# Tuning a minibinder against a MarR-family regulator

Target, a bacterial MarR-family transcriptional regulator: MTEHLDAAARAIAQWKQELPELAAENMLLIGRLKRAAAVIARELEKIYGEYGLTEGSFDVLATLRRSGAPYTLTPTELFSSLMVTSGTMTTRLKNLENQGLIDRLPNPDDARSLLVRLTDKGKELIEKAVFPHVENEKRLLEKLDADTRTQLEQGLAAWLRALET

Starting binder, 75 residues: SLAGAQAELAALLDEAIADGERRGDSAPQVPDVMFAVFERFASRNGLDNEEGAEEEEALFDLRMDRFDDWDARRQ

Predicted complex (target, then binder):
Amino acid sequence: MTEHLDAAARAIAQWKQELPELAAENMLLIGRLKRAAAVIARELEKIYGEYGLTEGSFDVLATLRRSGAPYTLTPTELFSSLMVTSGTMTTRLKNLENQGLIDRLPNPDDARSLLVRLTDKGKELIEKAVFPHVENEKRLLEKLDADTRTQLEQGLAAWLRALET
Amino acid sequence: SLAGAQAELAALLDEAIADGERRGDSAPQVPDVMFAVFERFASRNGLDNEEGAEEEEALFDLRMDRFDDWDARRQ
């Protein structure tokens, strides 16, 4: 079992055979990160779907909810706090507004722009969804022993710090 | 056409940036006004839905390019 290569490791082995000059070992960590993210995303989608949400719509509602009362952000504040970076933000906001989960308010500091506000309906939905969401995340993380989990947390934090400066 | 939409949006974003510079907009105001311009454009052209998502994404990249250019100039 531990001797079985995952897809990223198999790809590295193939590259070393086909193009020995290629520094294919550099592909391993990034390939595994991409694979893990895809597997995790599929598991999280199962819970979002139970509440009629996508990852993106859940991320918007969760961001507004955790920002504290009055659960209202400028577009810039919202975008900087989201986990998902996407060019379909207007579609996402429009869909959420049509569902009555957010609304748009004039910005009192600049009438040219609109704020994004979580509605009472949106607050109720996200508060119902967030607990099973976190429980599902706990289930996924429990596949790792405590030391491995800590090493991943520290490594990803350091890597993000290096990439984002 | 996409090229026509890109040219029109670019003109609207450039004018919003120029107007903001004349008004003395703060750093937080500029991206919010640019997003408001983008939203109105997307709505007017029927792009804020599933059918328009691909075109919206390409046009959002244009907004980000204009924002990055503005941000670089003011530093």
């Amino acid at each position: 079992m531990t001797e079985h290569l995952d897809a990223a490791a198999r790809a590295i082995a193939q590259w070393k055979q086909e193009l020995p000059e290629l520094a294919a070992e550099n592909m391993l960590l990034i390939g595994r990160l991409k694979r893990a993210a895809a597997v995790i995303a599929r598991e999280l989608e199962k819970i979002y779907g139970e509440y009629g949400l996508t990852e993106g719509s859940f991320d918007v509602l969760a961001t507004l909810r955790r920002s504290g009362a009055p659960y209202t952000l400028t577009p810039t504040e919202l975008f900087s706090s989201l986990m998902v970076t996407s060019g379909t933000m207007t579609t996402r906001l429009k869909n959420l507004e049509n569902q009555g989960l957010i609304d748009r308010l004039p910005n009192p500091d600049d009438a040219r722009s609109l704020l994004v506000r979580l509605t009472d309906k949106g607050k109720e939905l996200i508060e119902k969804a967030v607990f099973p969401h976190v429980e599902n995340e706990k289930r996924l993380l429990e596949k790792l022993d405590a030391d491995t989990r800590t090493q991943l947390e520290q490594g990803l934090a350091a890597w993000l710090r290096a990439l984002e400066t | 056409s996409l090229a026509g939409a890109q040219a029109e949006l670019a003109a609207l974003l450039d004018e919003a940036i120029a107007d903001g510079e004349r008004r003395g907009d703060s750093a937080p105001q500029v991206p919010d006004v640019m997003f408001a311009v983008f939203e109105r454009f997307a709505s007017r052209n029927g792009l804020d839905n599933e059918e328009g998502a691909e075109e919206e994404e390409a046009l959002f990249d244009l907004r980000m390019d204009r924002f990055d250019d503005w941000d670089a100039r003011r530093q």

All structures and binding effects here are computed in silico rather than measured.

The site spans the target's helical residues P75, T76, F79, M89, T90, T91, L93 and K94, loop residues G87, T88, D110 and R112, and strand residue R104. The binder's helix 1 reaches R112, helix 2 runs from T76 toward T90, and the next loop and helix 3 cover the stretch from G87 to K94. Each candidate is compared with the parent sequence, the best design so far. Replacements are always in the binder.

## The binder's outer helices and connecting loop

The first candidate, F60I, changes a helix 3 ring that rests against the target's G87. In its presence, predicted binding appears diminished. I60 still meets G87, but binder Q29, P31 and F35 lose their contacts with target D110, T76 and T90, respectively. Glycine leaves the backbone exposed, and a flat ring may cover it better than a branched chain does.

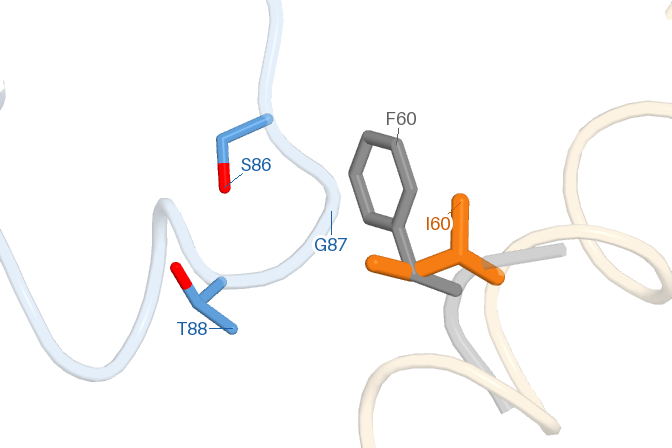
F60I beside target S86, G87 and T88, with the old side chain gray, the new one orange and the target's residues blue. These views use one predicted model apiece and draw its polar contacts as dashes; only those that persist from model to model count as bonds in the text.

Q6A shortens a helix 1 residue that has no stable contact with the target. The variant shows essentially unchanged binding in the model. Alanine makes no contact either, so the interface probably depends little on this position. Q6 stays.

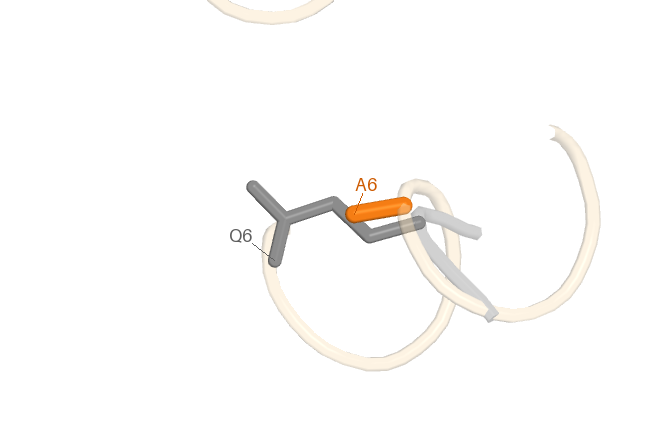
Q6A, with no target residue close enough to be drawn.

D48E/F60M pairs a change at the binder's loop aspartate, which lies against target T90 and K94, with another at the ring over G87. We'd expect binding to be weaker than the parent's. M60 keeps the G87 contact, while the longer E48 only grazes T90, T91 and K94. Either a poorer loop fit or the missing ring could be responsible.

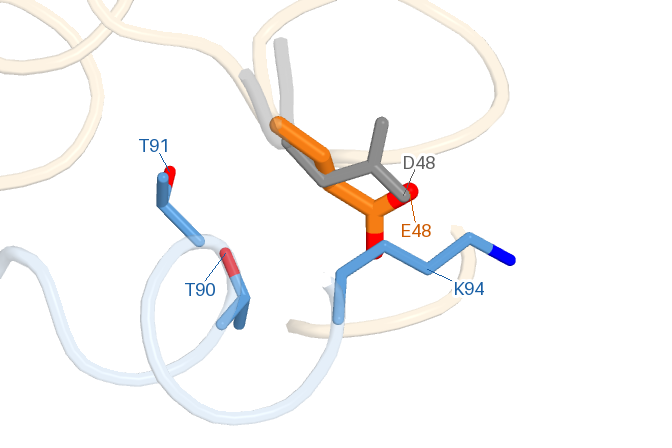
D48E beside target T90, T91 and K94.

## Around the target's T90

In E39M/E50S, the binder gives up E39, which touches target T90 and forms a salt bridge with R104, and the loop residue E50, which skims T91 and N95. The predicted outcome is a large loss of affinity. The model cannot place this binder reliably. Methionine cannot pair with R104, a plausible cause, although E50S may contribute.

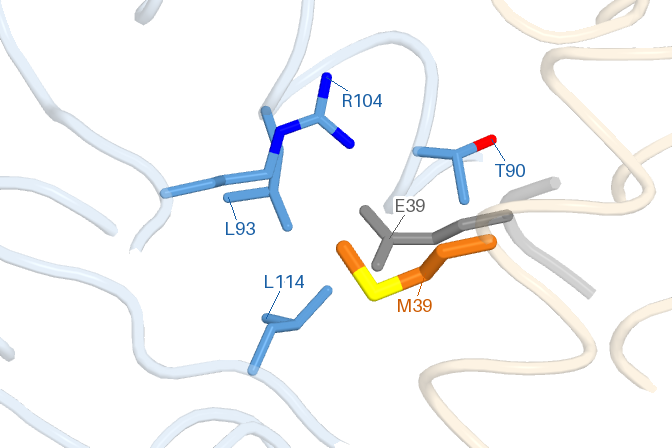
E39M among target T90, L93, R104 and L114.

A42V enlarges a helix 2 alanine that just brushes the target's T90. The model suggests that affinity remains about where it was. Valine also only brushes T90, while binder F35 and F38 lose contact with it. The extra bulk seems to add nothing, and A42 stays.

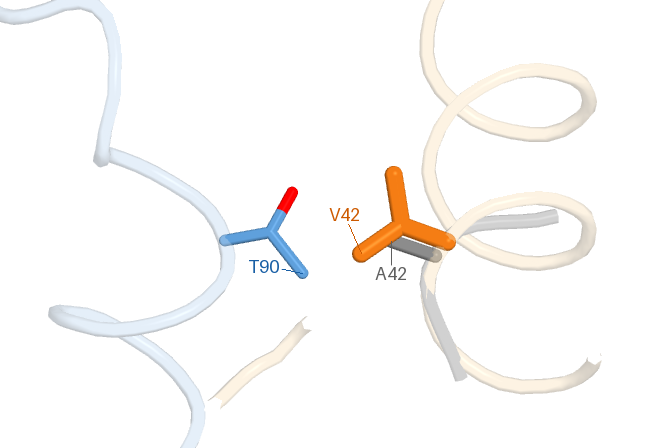
A42V beside target T90.

D48L swaps the aspartate against target T90 and K94 for a hydrophobic residue of similar shape. With this replacement, modelled binding appears diminished. Leucine retains both contacts, but the backbone hydrogen bond from binder N49 to target T91 disappears. Shape alone seems insufficient: the negative charge may suit the nearby lysine or help organize the loop.

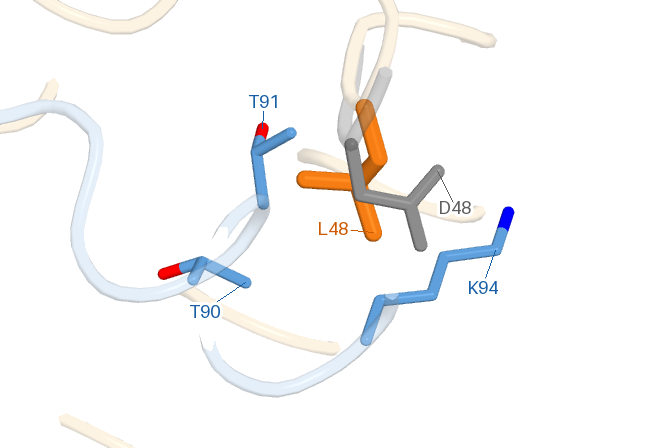
D48L beside target T90, T91 and K94.

D48S puts a small polar side chain at the same spot against T90 and K94. This variant shows far poorer predicted binding. No dependable bound arrangement emerges. Taken with the glutamate and leucine candidates, this suggests that both the size and the charge of aspartate matter here.

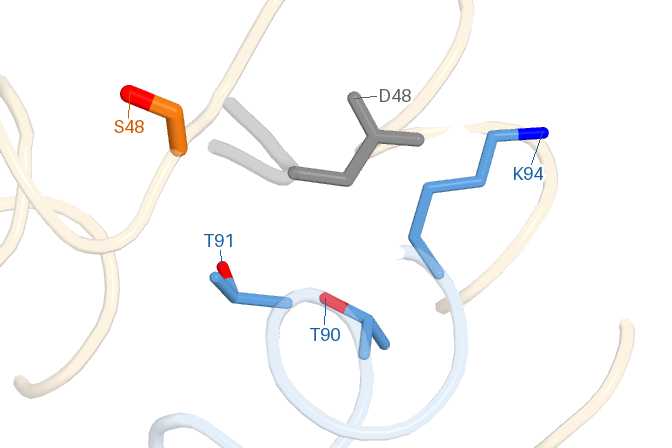
D48S laid onto the parent's pose, beside target T90, T91 and K94.

F38Y/R40L alters two helix 2 residues: F38 sits against the target's T90, and R40 lies at the edge of R112. We'd expect much weaker binding than the parent's. The binder's placement becomes uncertain, leaving no contacts to interpret. The added hydroxyl might fit poorly near T90, but its effect cannot be separated from the loss of R40.

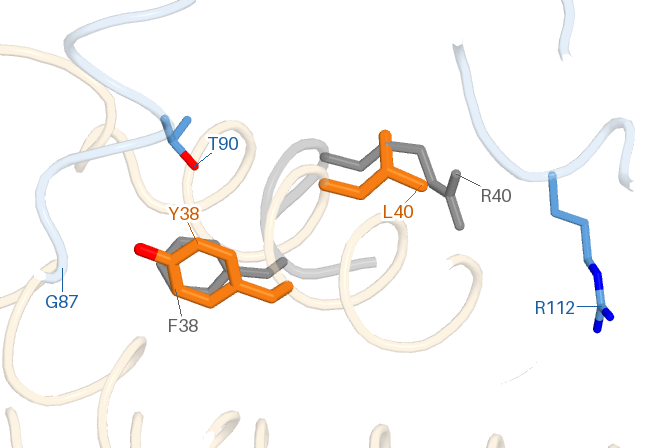
F38Y/R40L with target G87, T90 and R112.

## Along the binder's helix 2

V33Q replaces a small hydrophobic side chain that leans on the target's R112. The prediction is a loss of affinity. Q33 keeps that contact and adds hydrogen bonds to D110 and R112, yet binder Q29 lets go of D110 and P31 leaves T76. The new bonds apparently fail to make up for the disturbance nearby. The starting design is still the parent.

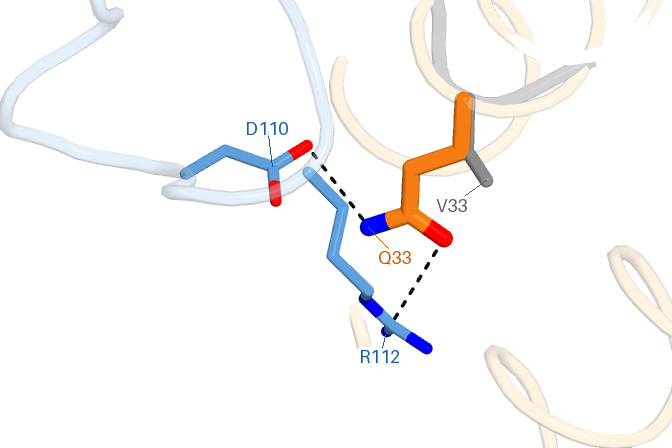
V33Q beside target D110 and R112.

P31F/D68E changes the helix 2 proline touching target T76, along with a helix 3 aspartate that has no lasting target contact. The model suggests that affinity ends up higher than before. F31 spreads across P75, T76 and F79, while binder P28 gains a backbone hydrogen bond to T76 and D32 meets P75. The Q29 bond to D110 is lost. Since E68 stays out of contact, covering this largely nonpolar patch is the likelier explanation, though neither replacement is tested alone. Both enter the parent sequence.

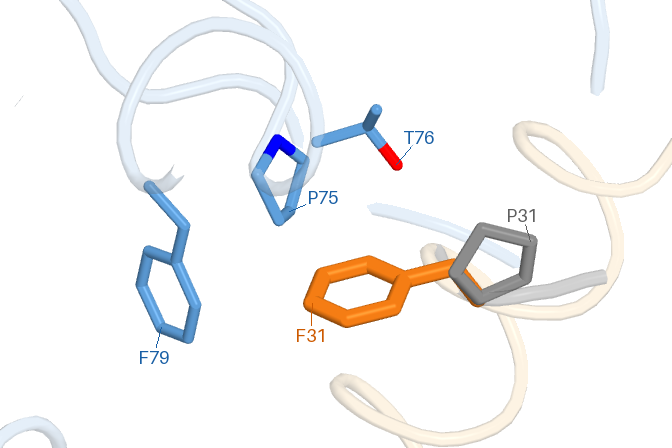
P31F beside target P75, T76 and F79.

R23K/F35R changes R23 in helix 1, which lies against the like-charged target R112, and F35, which now touches P75, F79 and L93. In the presence of this pair, predicted binding appears sharply diminished. The model finds no convincing way to seat the binder. Pushing a charge into a hydrophobic patch is probably costly, although R23K may share the blame.

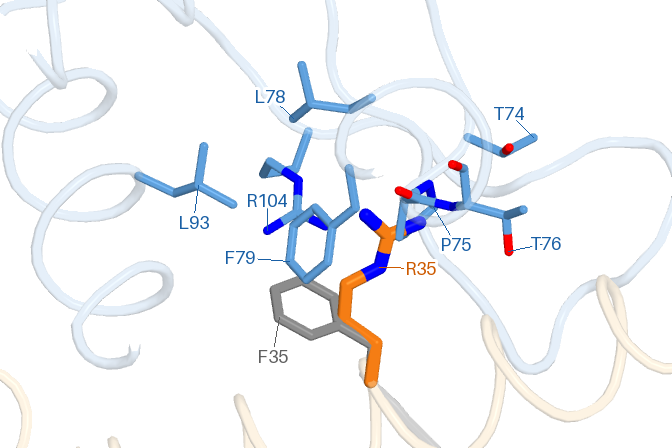
F35R laid onto the parent's pose, with target P75, F79, L93 and their neighbors.

F38L/S43D replaces F38, which in this parent only skims target T90, and S43, which has no consistent contact. The variant shows better computed binding. L38 settles against T90 and D43 forms a salt bridge with K94, while binder N49 and E56 lose hydrogen bonds to T91 and the T90 backbone, respectively. A closer nonpolar fit and the new charge pair could both help. The two are carried forward together.

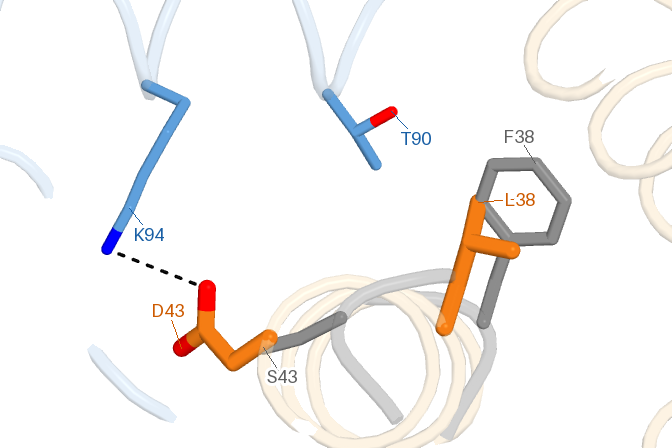
F38L/S43D beside target T90 and K94.

A42V returns in this new background, where the alanine makes no steady contact. We'd expect binding on par with the parent's. Valine now reaches target T90 and those N49 and E56 hydrogen bonds reappear, but binder A53 and E54 leave T88, and E57 loses a bond to the M89 backbone. The gains and losses may cancel, and the parent keeps A42.

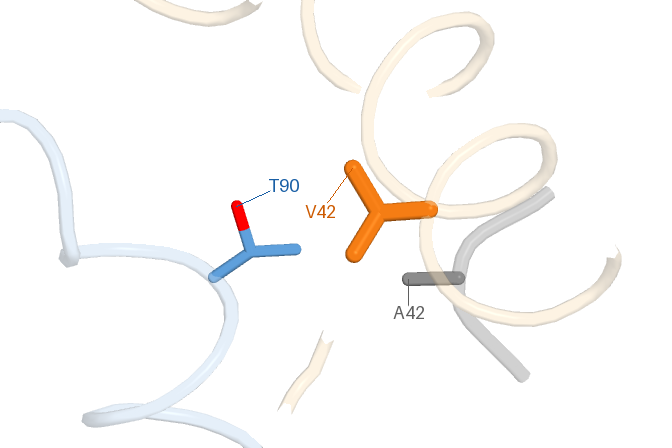
A42V beside target T90 in the updated parent.

## Around the target's P75, T76 and F79

R63F replaces a helix 3 arginine that has no stable target contact. The predicted outcome is a gain of affinity. F63 makes no steady contact either, and the surrounding contacts shift just as they do in the preceding candidate, so they do not explain the gain. An effect on the binder's own packing is possible. F63 joins the parent sequence.

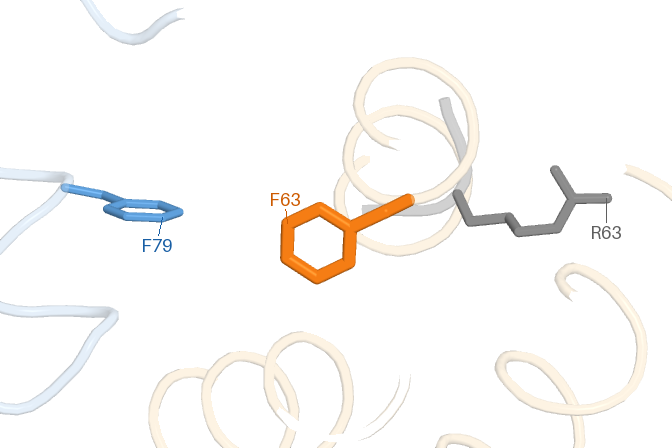
R63F near target F79, with the previous binder laid onto the new pose.

D32E/A42I lengthens D32, which touches target P75 and hydrogen-bonds to the side chain and backbone of T76, and enlarges A42 at the fringe of T90. The model suggests that affinity is left lower than before. E32 reaches T74 and still bonds to T76, but no longer to its backbone. I42 only grazes T90, and binder D48, N49 and E56 each lose contacts. Either larger side chain could be shifting the fit.

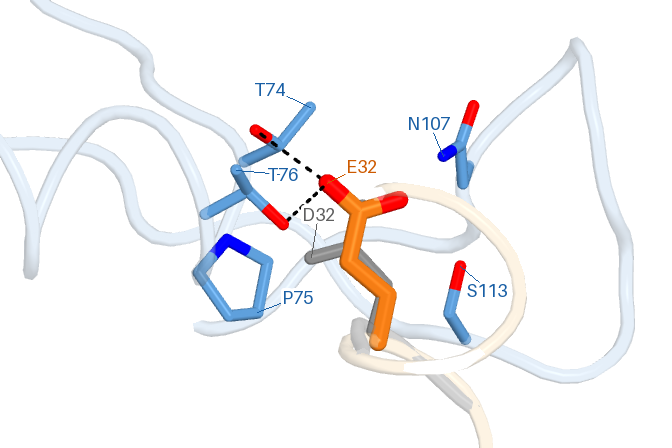
D32E with target T74, P75, T76 and their neighbors.

L12R/F31R puts arginines at L12, a helix 1 residue with no lasting target contact, and at F31, which covers target P75, T76 and F79. With these replacements, modelled binding appears diminished. R31 holds only T76, although binder F63 now meets F79. Lost hydrophobic cover is a likely cause, but R12 might also unsettle the binder's fold.

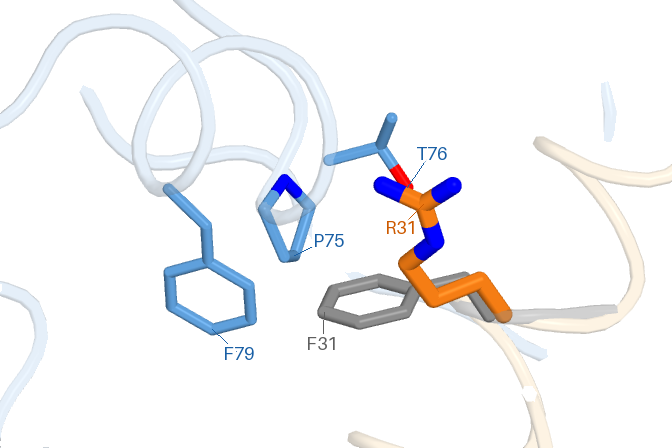
F31R beside target P75, T76 and F79.

## The resulting design

The best design carries P31F/F38L/S43D/R63F/D68E. It is predicted to bind far better than the starting binder, with a confidently modelled interface.

Final sequence: SLAGAQAELAALLDEAIADGERRGDSAPQVFDVMFAVLERFADRNGLDNEEGAEEEEALFDLFMDRFEDWDARRQ

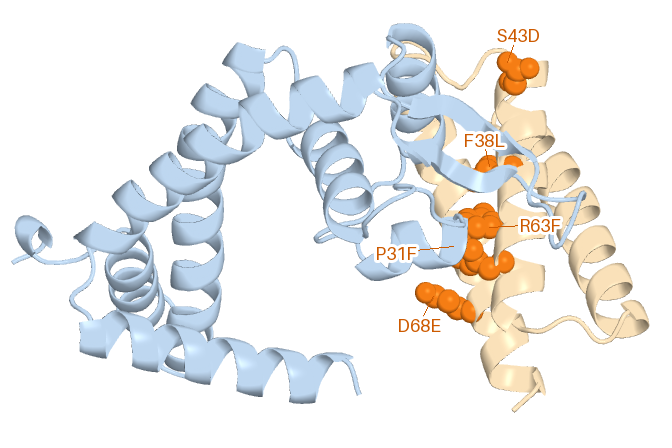
The final complex, with the target pale blue, the binder pale orange and side chains that differ from the start as orange spheres.

## What this target wants

The predictions favor aromatic cover for the target's P75, F79 and L93 patch, supplied by binder F31 and F35, and a ring at position 60 over G87. Leucine at 38 fits against T90, and a compact valine at 33 suits R112. Phenylalanine is favored over arginine at 63, for unclear reasons.

Around these, the predictions favor acidic binder residues: D19 and D25 toward target R112, E39 toward R104, and D43 and D48 toward K94. Binder D32 and E56 provide hydrogen bonds to T76 and to T90 and T91, respectively. Several of these preferences rest on paired replacements, and D19, D25 and E56 are never varied.

The modelled results argue against arginine in the aromatic patch, removing the charge at 39, and replacing D48. Extra bulk at 42 brings no predicted benefit, and new hydrogen bonds, as at 33, may not pay when neighboring contacts are lost.